# Nanobody design against a DUF4248 domain-containing protein

Target, a DUF4248 domain-containing protein: MIGEINQGNLHLLLPSKVSWLASMLVEYKGLSIVDAIKKVYASNLYKKLKIESTKTWHLGPVALYQELESELT

Starting nanobody, numbered sequentially along the chain: DVQLVESGGGLVQAGGSLRLSCAASGFTVSKRSMYWGRQAPGKGREWVSGITGIGGLIYYASSVKGRFTISRDNAKNTLYLQMNNLKPEDTALYYCATFSGSYDLNVRLYLYWGQGTQVTVSS

The predicted pose of the binder on its target:
């Protein structure tokens, strides 16, 4: 069981969140999986997500996708 | 035309179980990301579970993990939420949701949800 999340172990949670976001971009926007992953990693959302103190890692998939979409539109 | 109709709610004693159904029309449930949300009286909306269309990735909120199970039945085009070991704090209006589809990156998606089905857990 993972203990308290901090900046040193946050990276363990990020792959699943990136996978969710990329999957939704492929599904809803028709991107290739490679382009979807690139788009997620390049986003302002990801810059916040990788920083523990933003608490963005607490957001579920719907909220994360809505935030990503807001910077794309 | 996307429609979502929830059913299966009701009054149940703490520790009991219910299975919610979300009958979908206008799209194929197995190919679209679907979510369950809930809203308790006087509180904001909370997302409790979801499943992606691509990859079948499943999400549970920490408050329901281990007690709730999301699934879908392709033949009936229906999303399910099996709720076990129910607690009074699970009392809420439960609804399923999906985003509208679009291949245009510049087009904002809309979140569709049904009218919901009431779950009341008594002590």
């Amino acid at each position: 069981m993972i203990g308290e999340i901090n900046q040193g172990n946050l990276h363990l949670l990020l792959p699943s969140k990136v996978s969710w976001l990329a999957s939704m971009l492929v599904e809803y926007k028709g991107l290739s999986i490679v382009d979807a992953i690139k788009k997620v990693y390049a986003s302002n959302l990801y810059k916040k997500l990788k920083i523990e103190s933003t608490k963005t890692w607490h957001l579920g998939p719907v909220a994360l996708y809505q935030e990503l979409e807001s910077e794309l539109t | 035309d996307v429609q979502l109709v929830e059913s299966g709610g009701g009054l149940v004693q703490a520790g009991g179980s219910l299975r919610l159904s979300c009958a979908a029309s206008g799209f194929t449930v197995s190919k679209r990301s679907m979510y369950w949300g809930r809203q308790a009286p006087g509180k904001g909306r909370e997302w409790v579970s979801g499943i992606t269309g691509i990859g079948g990735l499943i999400y549970y909120a920490s408050s329901v993990k281990g007690r709730f199970t999301i699934s879908r039945d392709n033949a009936k085009n229906t999303l399910y939420l099996q709720m076990n070991n129910l607690k009074p704090e699970d009392t809420a209006l439960y609804y399923c949701a999906t985003f509208s589809g679009s291949y245009d990156l510049n087009v904002r998606l809309y979140l569709y949800w049904g009218q919901g089905t009431q779950v009341t857990v008594s002590s």

All structures and outcomes here are computed rather than measured, with each effect judged by comparing predicted interfaces.

## CDR2 and CDR3 around target Glu27, Tyr28 and Lys29

The first candidate is p.Gly53Arg + p.Tyr103Arg, and predicted affinity rises over the starting design. Both original binder residues only graze the target. Arg53 now rests against target Glu27, while Arg103 hydrogen-bonds to the Glu27 backbone and lies against target Lys29. The long arginines plausibly supply reach, though neither is tested alone and some contacts elsewhere are lost. Both edits carry forward into the reference, the best design so far, on which each new candidate is built and against which it is judged.

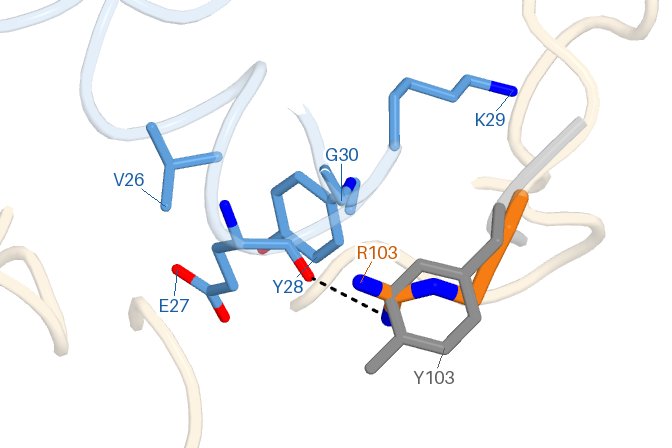
The edit p.Tyr103Arg beside target Glu27, Tyr28 and Lys29, with the old side chain gray, the new one orange and target residues blue. Dashes in these pictures mark polar contacts in a single prediction; the text goes by what most predictions agree on, which may be fewer bonds.

With p.Leu111Ile, predicted affinity is essentially unchanged. Either isomer at this CDR3 position only brushes target Gln66. Elsewhere the binder gains hydrogen bonds to target Tyr28 and loses contacts with Lys29 and Gln66, which may cancel out. The reference keeps Leu111.

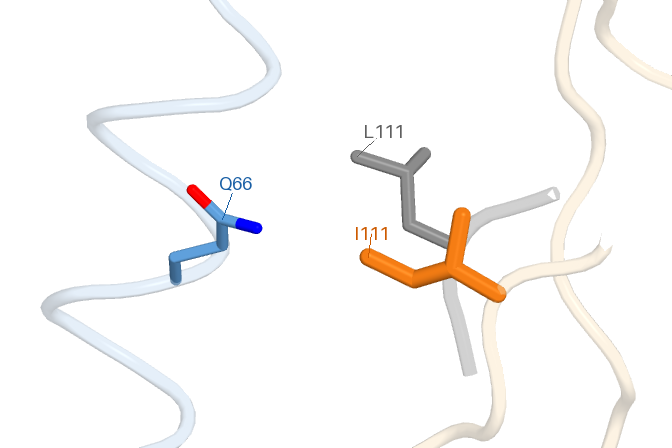
The edit p.Leu111Ile near target Gln66.

The candidate p.Leu109Tyr is predicted to bind far more weakly. Binder Leu109 nestles among target Tyr28, Lys29 and Tyr65, and its backbone hydrogen-bonds to Glu69. The tyrosine variant cannot be placed reliably, so its contacts are unknown, but a large, rigid ring may not fit this space.

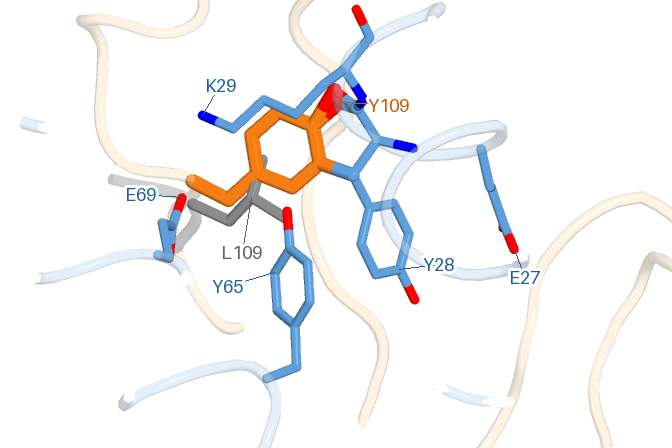
The edit p.Leu109Tyr among target Tyr28, Lys29, Tyr65 and Glu69.

Next, p.Ser33Ala + p.Leu57Tyr + p.Leu105Asp underperforms in silico. In CDR1, Ala33 keeps backbone bonding but lacks the hydroxyl that bonded to target Glu27. Binder Tyr57 covers target Ser19 and Trp20 as leucine did, whereas Asp105 gives up most of leucine's packing against target Lys29 and Leu31. Either loss could account for the decline.

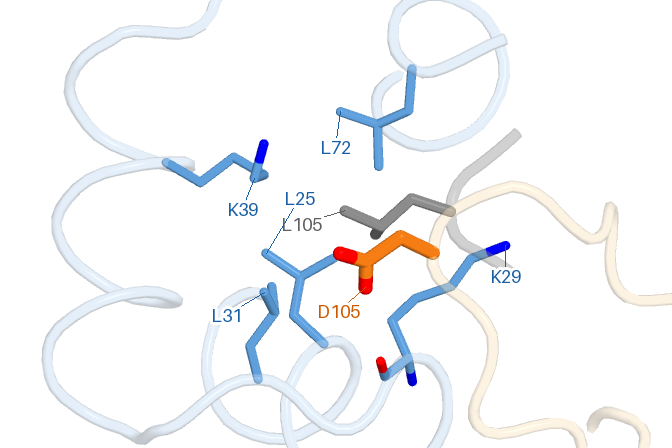
The edit p.Leu105Asp near target Lys29, Leu31 and Leu72.

## CDR3 and CDR1 between target Glu27 and Glu69

Predicted affinity falls with p.Leu109Ala. The backbone hydrogen bond to target Glu69 survives, but a methyl group no longer packs against target Tyr28, Lys29 and Tyr65. Together with the tyrosine result, this suggests a space that needs filling but has limited room.

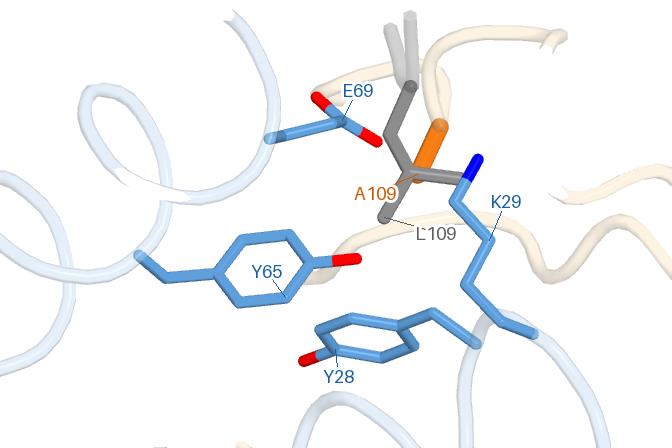
The edit p.Leu109Ala facing target Tyr28, Lys29, Tyr65 and Glu69.

The combination p.Arg103Lys + p.Val107Thr + p.Leu109Ala is predicted to bind more weakly than the reference. Binder Lys103 loses arginine's hydrogen bond to the target Glu27 backbone, and Ala109 again sheds its packing. Binder position 107 bonds to target Lys29 through its backbone with either side chain. Since Ala109 is unfavorable alone, the other edits cannot be judged here.

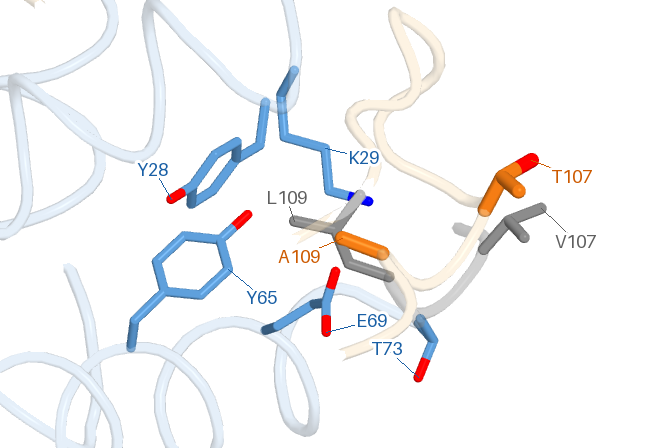
The edits p.Val107Thr + p.Leu109Ala near target Tyr28, Lys29, Tyr65 and Glu69.

For p.Arg103Leu + p.Arg108Ser, predicted affinity falls, and the binding geometry is uncertain. In the reference, binder Arg103 bonds to the target Glu27 backbone, while Arg108 forms a salt bridge with target Glu69 and lies along Ser70 and Thr73. Leucine cannot supply that hydrogen bond, nor serine the salt bridge, so either edit may be responsible.

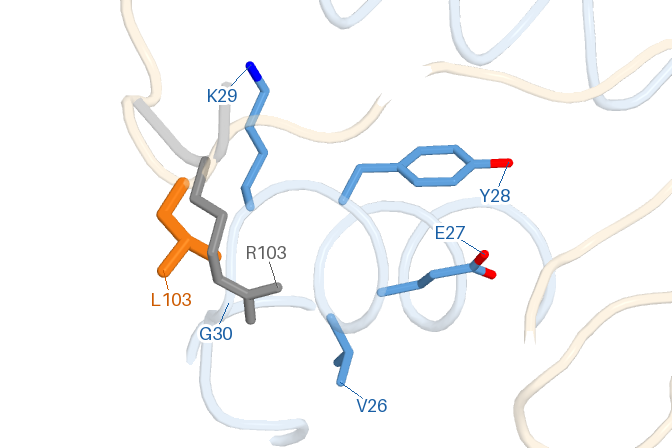
The edit p.Arg103Leu beside target Glu27, Lys29 and Gly30.

The candidate p.Arg53His + p.Val107Leu + p.Leu109Asp underperforms by a wide margin in silico, with no dependable placement on the target. It alters the binder residues touching target Glu27, Lys29 and the Tyr28 and Tyr65 rings. A carboxylate at binder position 109, beside those rings and acidic Glu69, is a plausible cause, though it is not isolated.

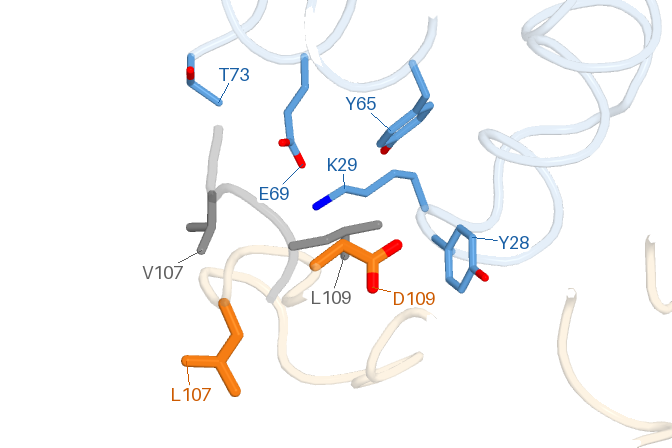
The edits p.Val107Leu + p.Leu109Asp, laid onto the earlier design's pose, near target Tyr28, Lys29, Tyr65 and Glu69.

With p.Ser33Arg + p.Arg108Tyr, the nanobody is predicted to bind more weakly. The edits remove the serine hydroxyl that bonds to target Glu27 and the charge that pairs with target Glu69. The modelled complex is too uncertain to show whether either new side chain offers anything in return.

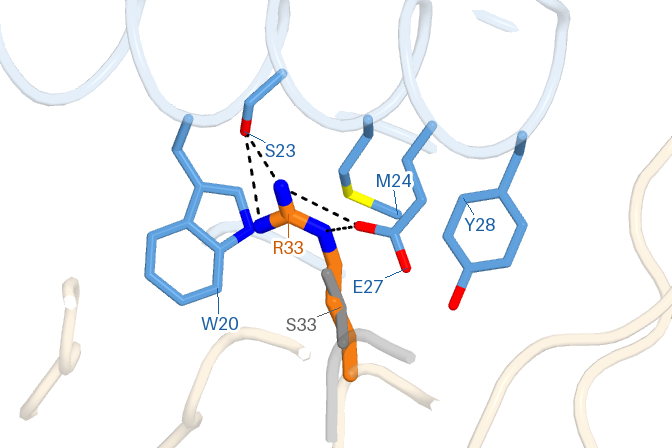
The edit p.Ser33Arg near target Trp20, Ser23, Met24 and Glu27.

For p.Ser33Lys + p.Phe99Leu + p.Leu109Thr, predicted affinity rises sharply. Where serine bonded only to target Glu27, Lys33 stretches along target Trp20, Ser23 and Met24, hydrogen-bonds to Ser23 and forms a salt bridge with Glu27. Its hydrocarbon stem and charged tip appear well matched to this partly nonpolar, partly acidic helix face.

Binder Leu99 contacts target Tyr28 and Tyr65, where phenylalanine touched Met24, Tyr28, Val62 and Gln66. Binder Thr109 still packs against both target tyrosines and adds side-chain hydrogen bonds to Tyr65 and Glu69. Binder Tyr35 and Ser102 also gain hydrogen bonds to target Tyr28, while Arg53 and Ile54 in CDR2 lose packing. No single edit can take the credit, and all three enter the reference.

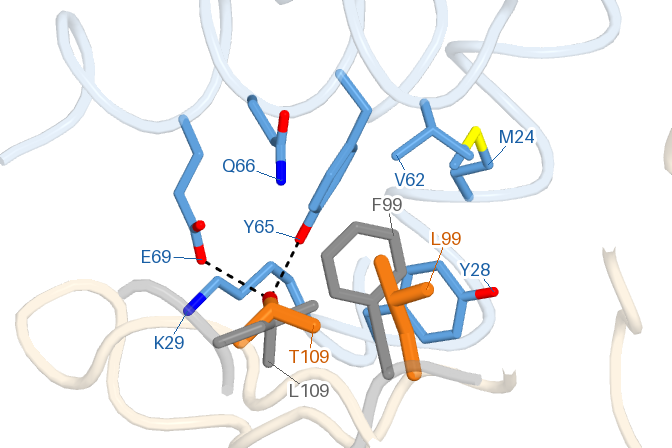
The edits p.Phe99Leu + p.Leu109Thr among target Met24, Tyr28, Tyr65 and Glu69.

## The target Trp20 patch and the Gln66 edge

The pair p.Tyr35Met + p.Thr52Ser is predicted to bind much more weakly and yields no trustworthy complex. Binder Tyr35 normally lies against target Trp20 and Val62 and hydrogen-bonds to Tyr28, with binder Thr52 also touching Trp20. Methionine lacks the ring and hydroxyl, and serine lacks a methyl group, so the fit around the tryptophan probably loosens.

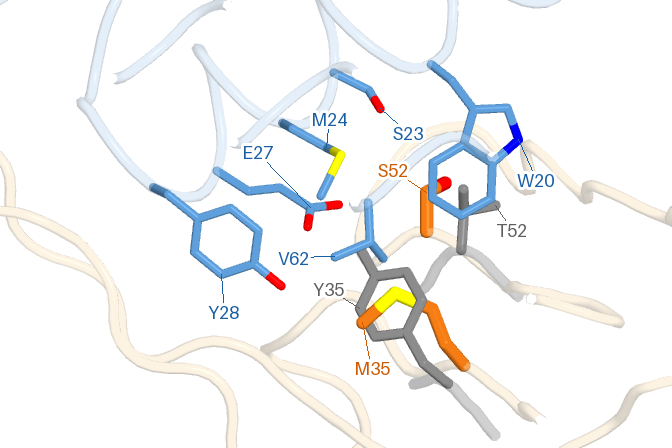
The edits p.Tyr35Met + p.Thr52Ser around target Trp20, Tyr28 and Val62.

Applied to the current reference, p.Leu111Ile outperforms it in silico. Leucine has no steady target contact here, and isoleucine only skims target Gln66. Binder Lys33 gains packing against target Glu27, while Leu99 loses its contact with target Tyr65. These small shifts do not clearly explain the gain, and the earlier neutral result suggests that it depends on the surrounding residues. Ile111 joins the reference.

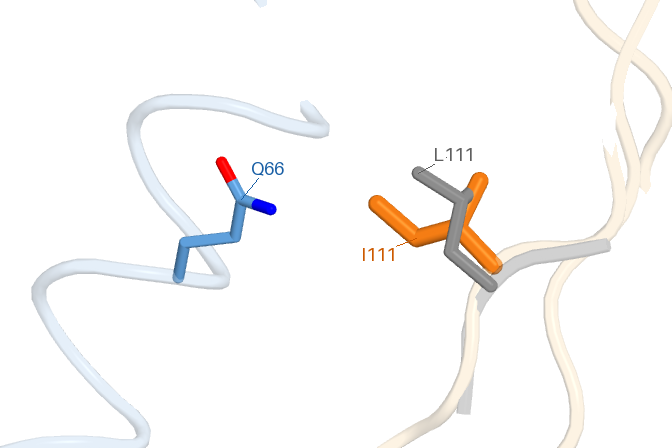
The edit p.Leu111Ile alongside target Gln66.

Predicted affinity falls with p.Thr52Ile. Both side chains sit against target Trp20, but binder Lys33 loses a hydrogen bond to target Ser23. The larger, nonpolar isoleucine may disturb the arrangement around that lysine.

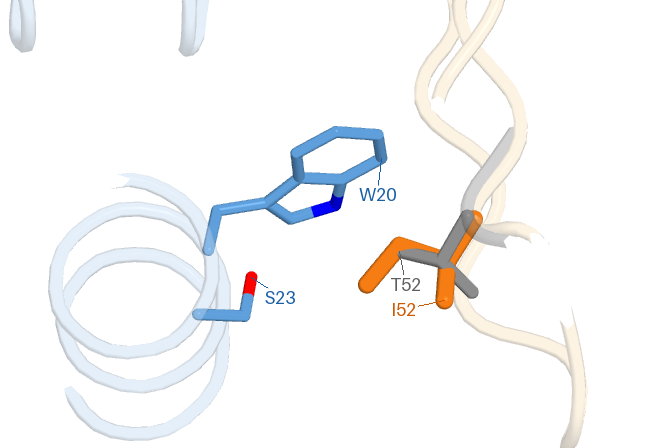
The edit p.Thr52Ile beside target Trp20 and Ser23.

The CDR2 candidate p.Thr52Ile + p.Leu57Pro + p.Ile58Arg underperforms in silico. Ile52 reaches target Pro61 as well as Trp20, but binder Pro57 abandons leucine's packing against target Ser19 and Trp20. Binder position 58 goes from a glancing contact to no steady one. Ile52 is already unfavorable alone, and the loss at position 57 may add to the cost.

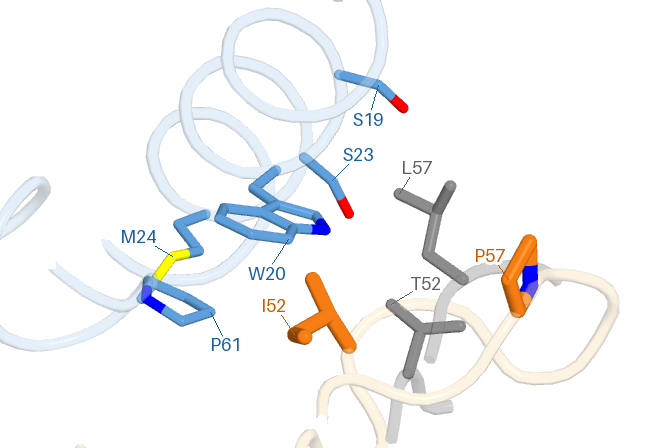
The edits p.Thr52Ile + p.Leu57Pro near target Ser19, Trp20 and Pro61.

With p.Tyr35Phe + p.Gly50Arg, predicted affinity falls steeply, and the nanobody finds no reliable position. Phenylalanine keeps the ring but lacks the hydroxyl that bonds to target Tyr28. Binder Gly50 lies just within reach of target Trp20, so an arginine there could crowd the interface. The two effects cannot be separated.

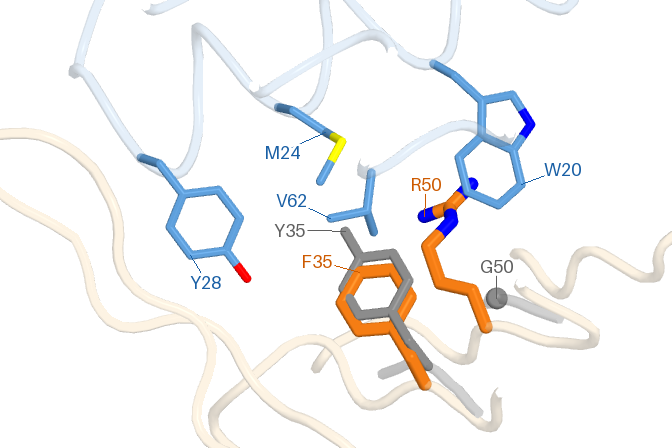
The edits p.Tyr35Phe + p.Gly50Arg around target Trp20, Tyr28 and Val62.

## Target Tyr28 and its surroundings

The candidate p.Arg103Lys + p.Thr109Gly is predicted to bind far more weakly, and its contacts cannot be read with confidence. In this reference, binder Arg103 rests against target Gly30, while Thr109 engages target Tyr28, Tyr65 and Glu69. Glycine removes that side chain's packing and hydrogen bonds and may loosen the loop. It seems the likelier cause, although Lys103 may contribute.

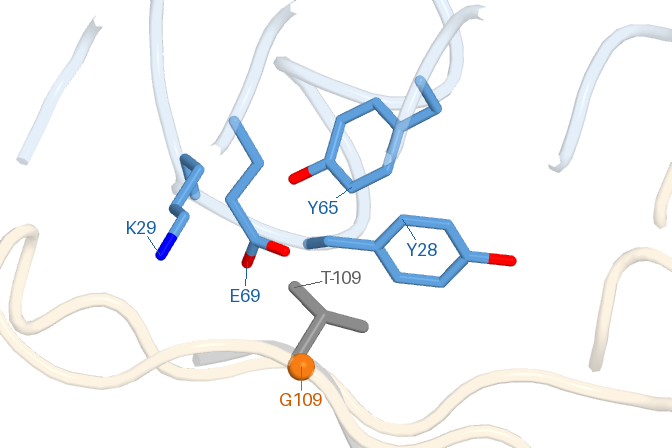
The edit p.Thr109Gly facing target Tyr28, Tyr65 and Glu69.

Predicted affinity falls a long way with p.Tyr35Asp + p.Arg103Ile, and no convincing complex emerges. Aspartate would put a short, charged side chain where the binder's ring covers target Trp20 and Val62 and bonds to Tyr28, which is probably a poor match. Replacing the arginine beside target Gly30 may also matter.

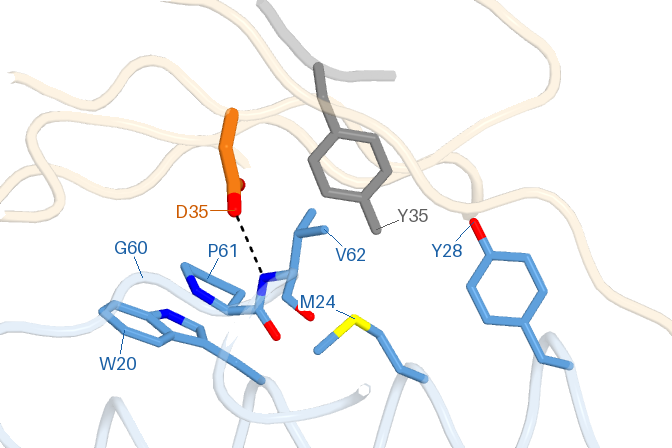
The edit p.Tyr35Asp near target Trp20, Tyr28 and Val62.

The combination p.Thr52Asp + p.Asn106Tyr + p.Arg108Tyr underperforms heavily in silico, leaving the binding mode unresolved. In the reference, binder Asn106 and Arg108 only graze target Thr73 and Glu69, respectively, whereas Thr52 sits against target Trp20. A charge beside the tryptophan could be costly, as could new rings that reshape CDR3, but the contacts do not settle which.

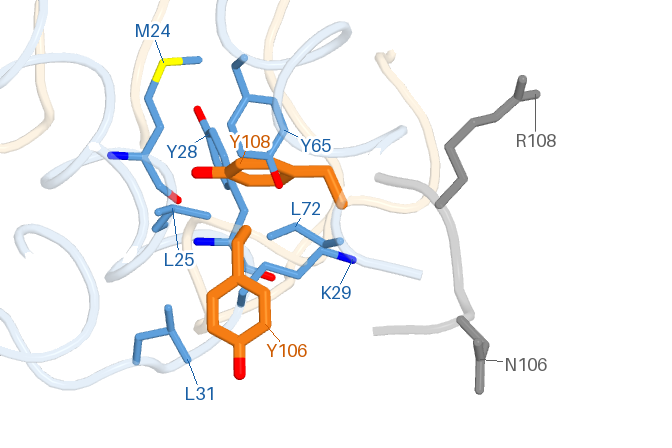
The edits p.Asn106Tyr + p.Arg108Tyr, laid onto the earlier design's pose, near target Tyr28, Lys29, Tyr65 and Leu72.

## The whole interface

The best design overall carries p.Ser33Lys + p.Gly53Arg + p.Phe99Leu + p.Tyr103Arg + p.Leu109Thr + p.Leu111Ile. It is predicted to bind far more tightly than the starting nanobody, and its interface is modelled with confidence.

Final sequence: DVQLVESGGGLVQAGGSLRLSCAASGFTVSKRKMYWGRQAPGKGREWVSGITRIGGLIYYASSVKGRFTISRDNAKNTLYLQMNNLKPEDTALYYCATLSGSRDLNVRTYIYWGQGTQVTVSS

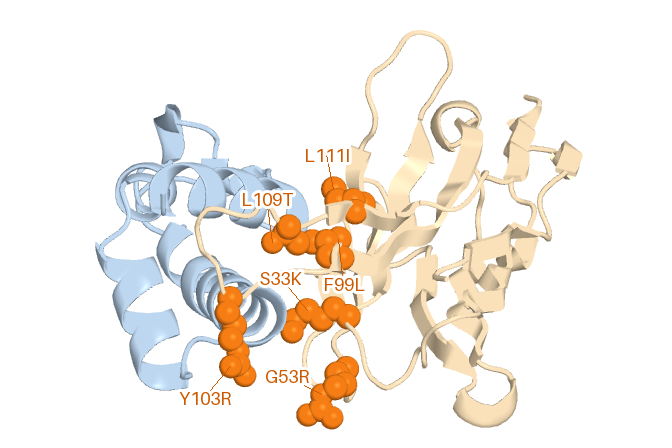
The whole final complex, with the target pale blue, the binder pale orange and side chains that differ from the start as orange spheres.

The predictions favor a binder that covers the target's aromatic residues and adds polar bonds at their edges. Binder Tyr35, Thr52, Leu57 and Tyr59 surround target Trp20, and framework Trp47 meets target Val62. Tyrosine appears to suit position 35 because it both packs and hydrogen-bonds to target Tyr28, and every candidate replacing it fares far worse, though always alongside another edit. At position 52, threonine is preferred to the bulkier isoleucine. At position 33, the favored design uses lysine to reach target Ser23 and Glu27. Positive charge alone may not suffice, since the candidate containing Arg33 underperforms.

In CDR3, the predictions favor a compact side chain at position 109 that packs against target Tyr28 and Tyr65. Leucine does this, and threonine also bonds to target Tyr65 and Glu69. Lys33, Leu99 and Thr109 are best kept as a set, because their benefit appears together. Binder Ser102 and Val107 supply backbone bonds to target Tyr28 and Lys29, while binder Arg103 and Leu105 lie against target Gly30 and Lys29. Ile111 helps only in the later background, so a neutral edit can deserve another try once its surroundings change.

The clearest things to avoid are tyrosine or alanine at binder position 109 and isoleucine at 52, each unfavorable alone. Combined edits also argue, less directly, against aspartate at the packing positions 35, 52, 105 and 109, glycine at 109, proline at 57 and arginine at 50.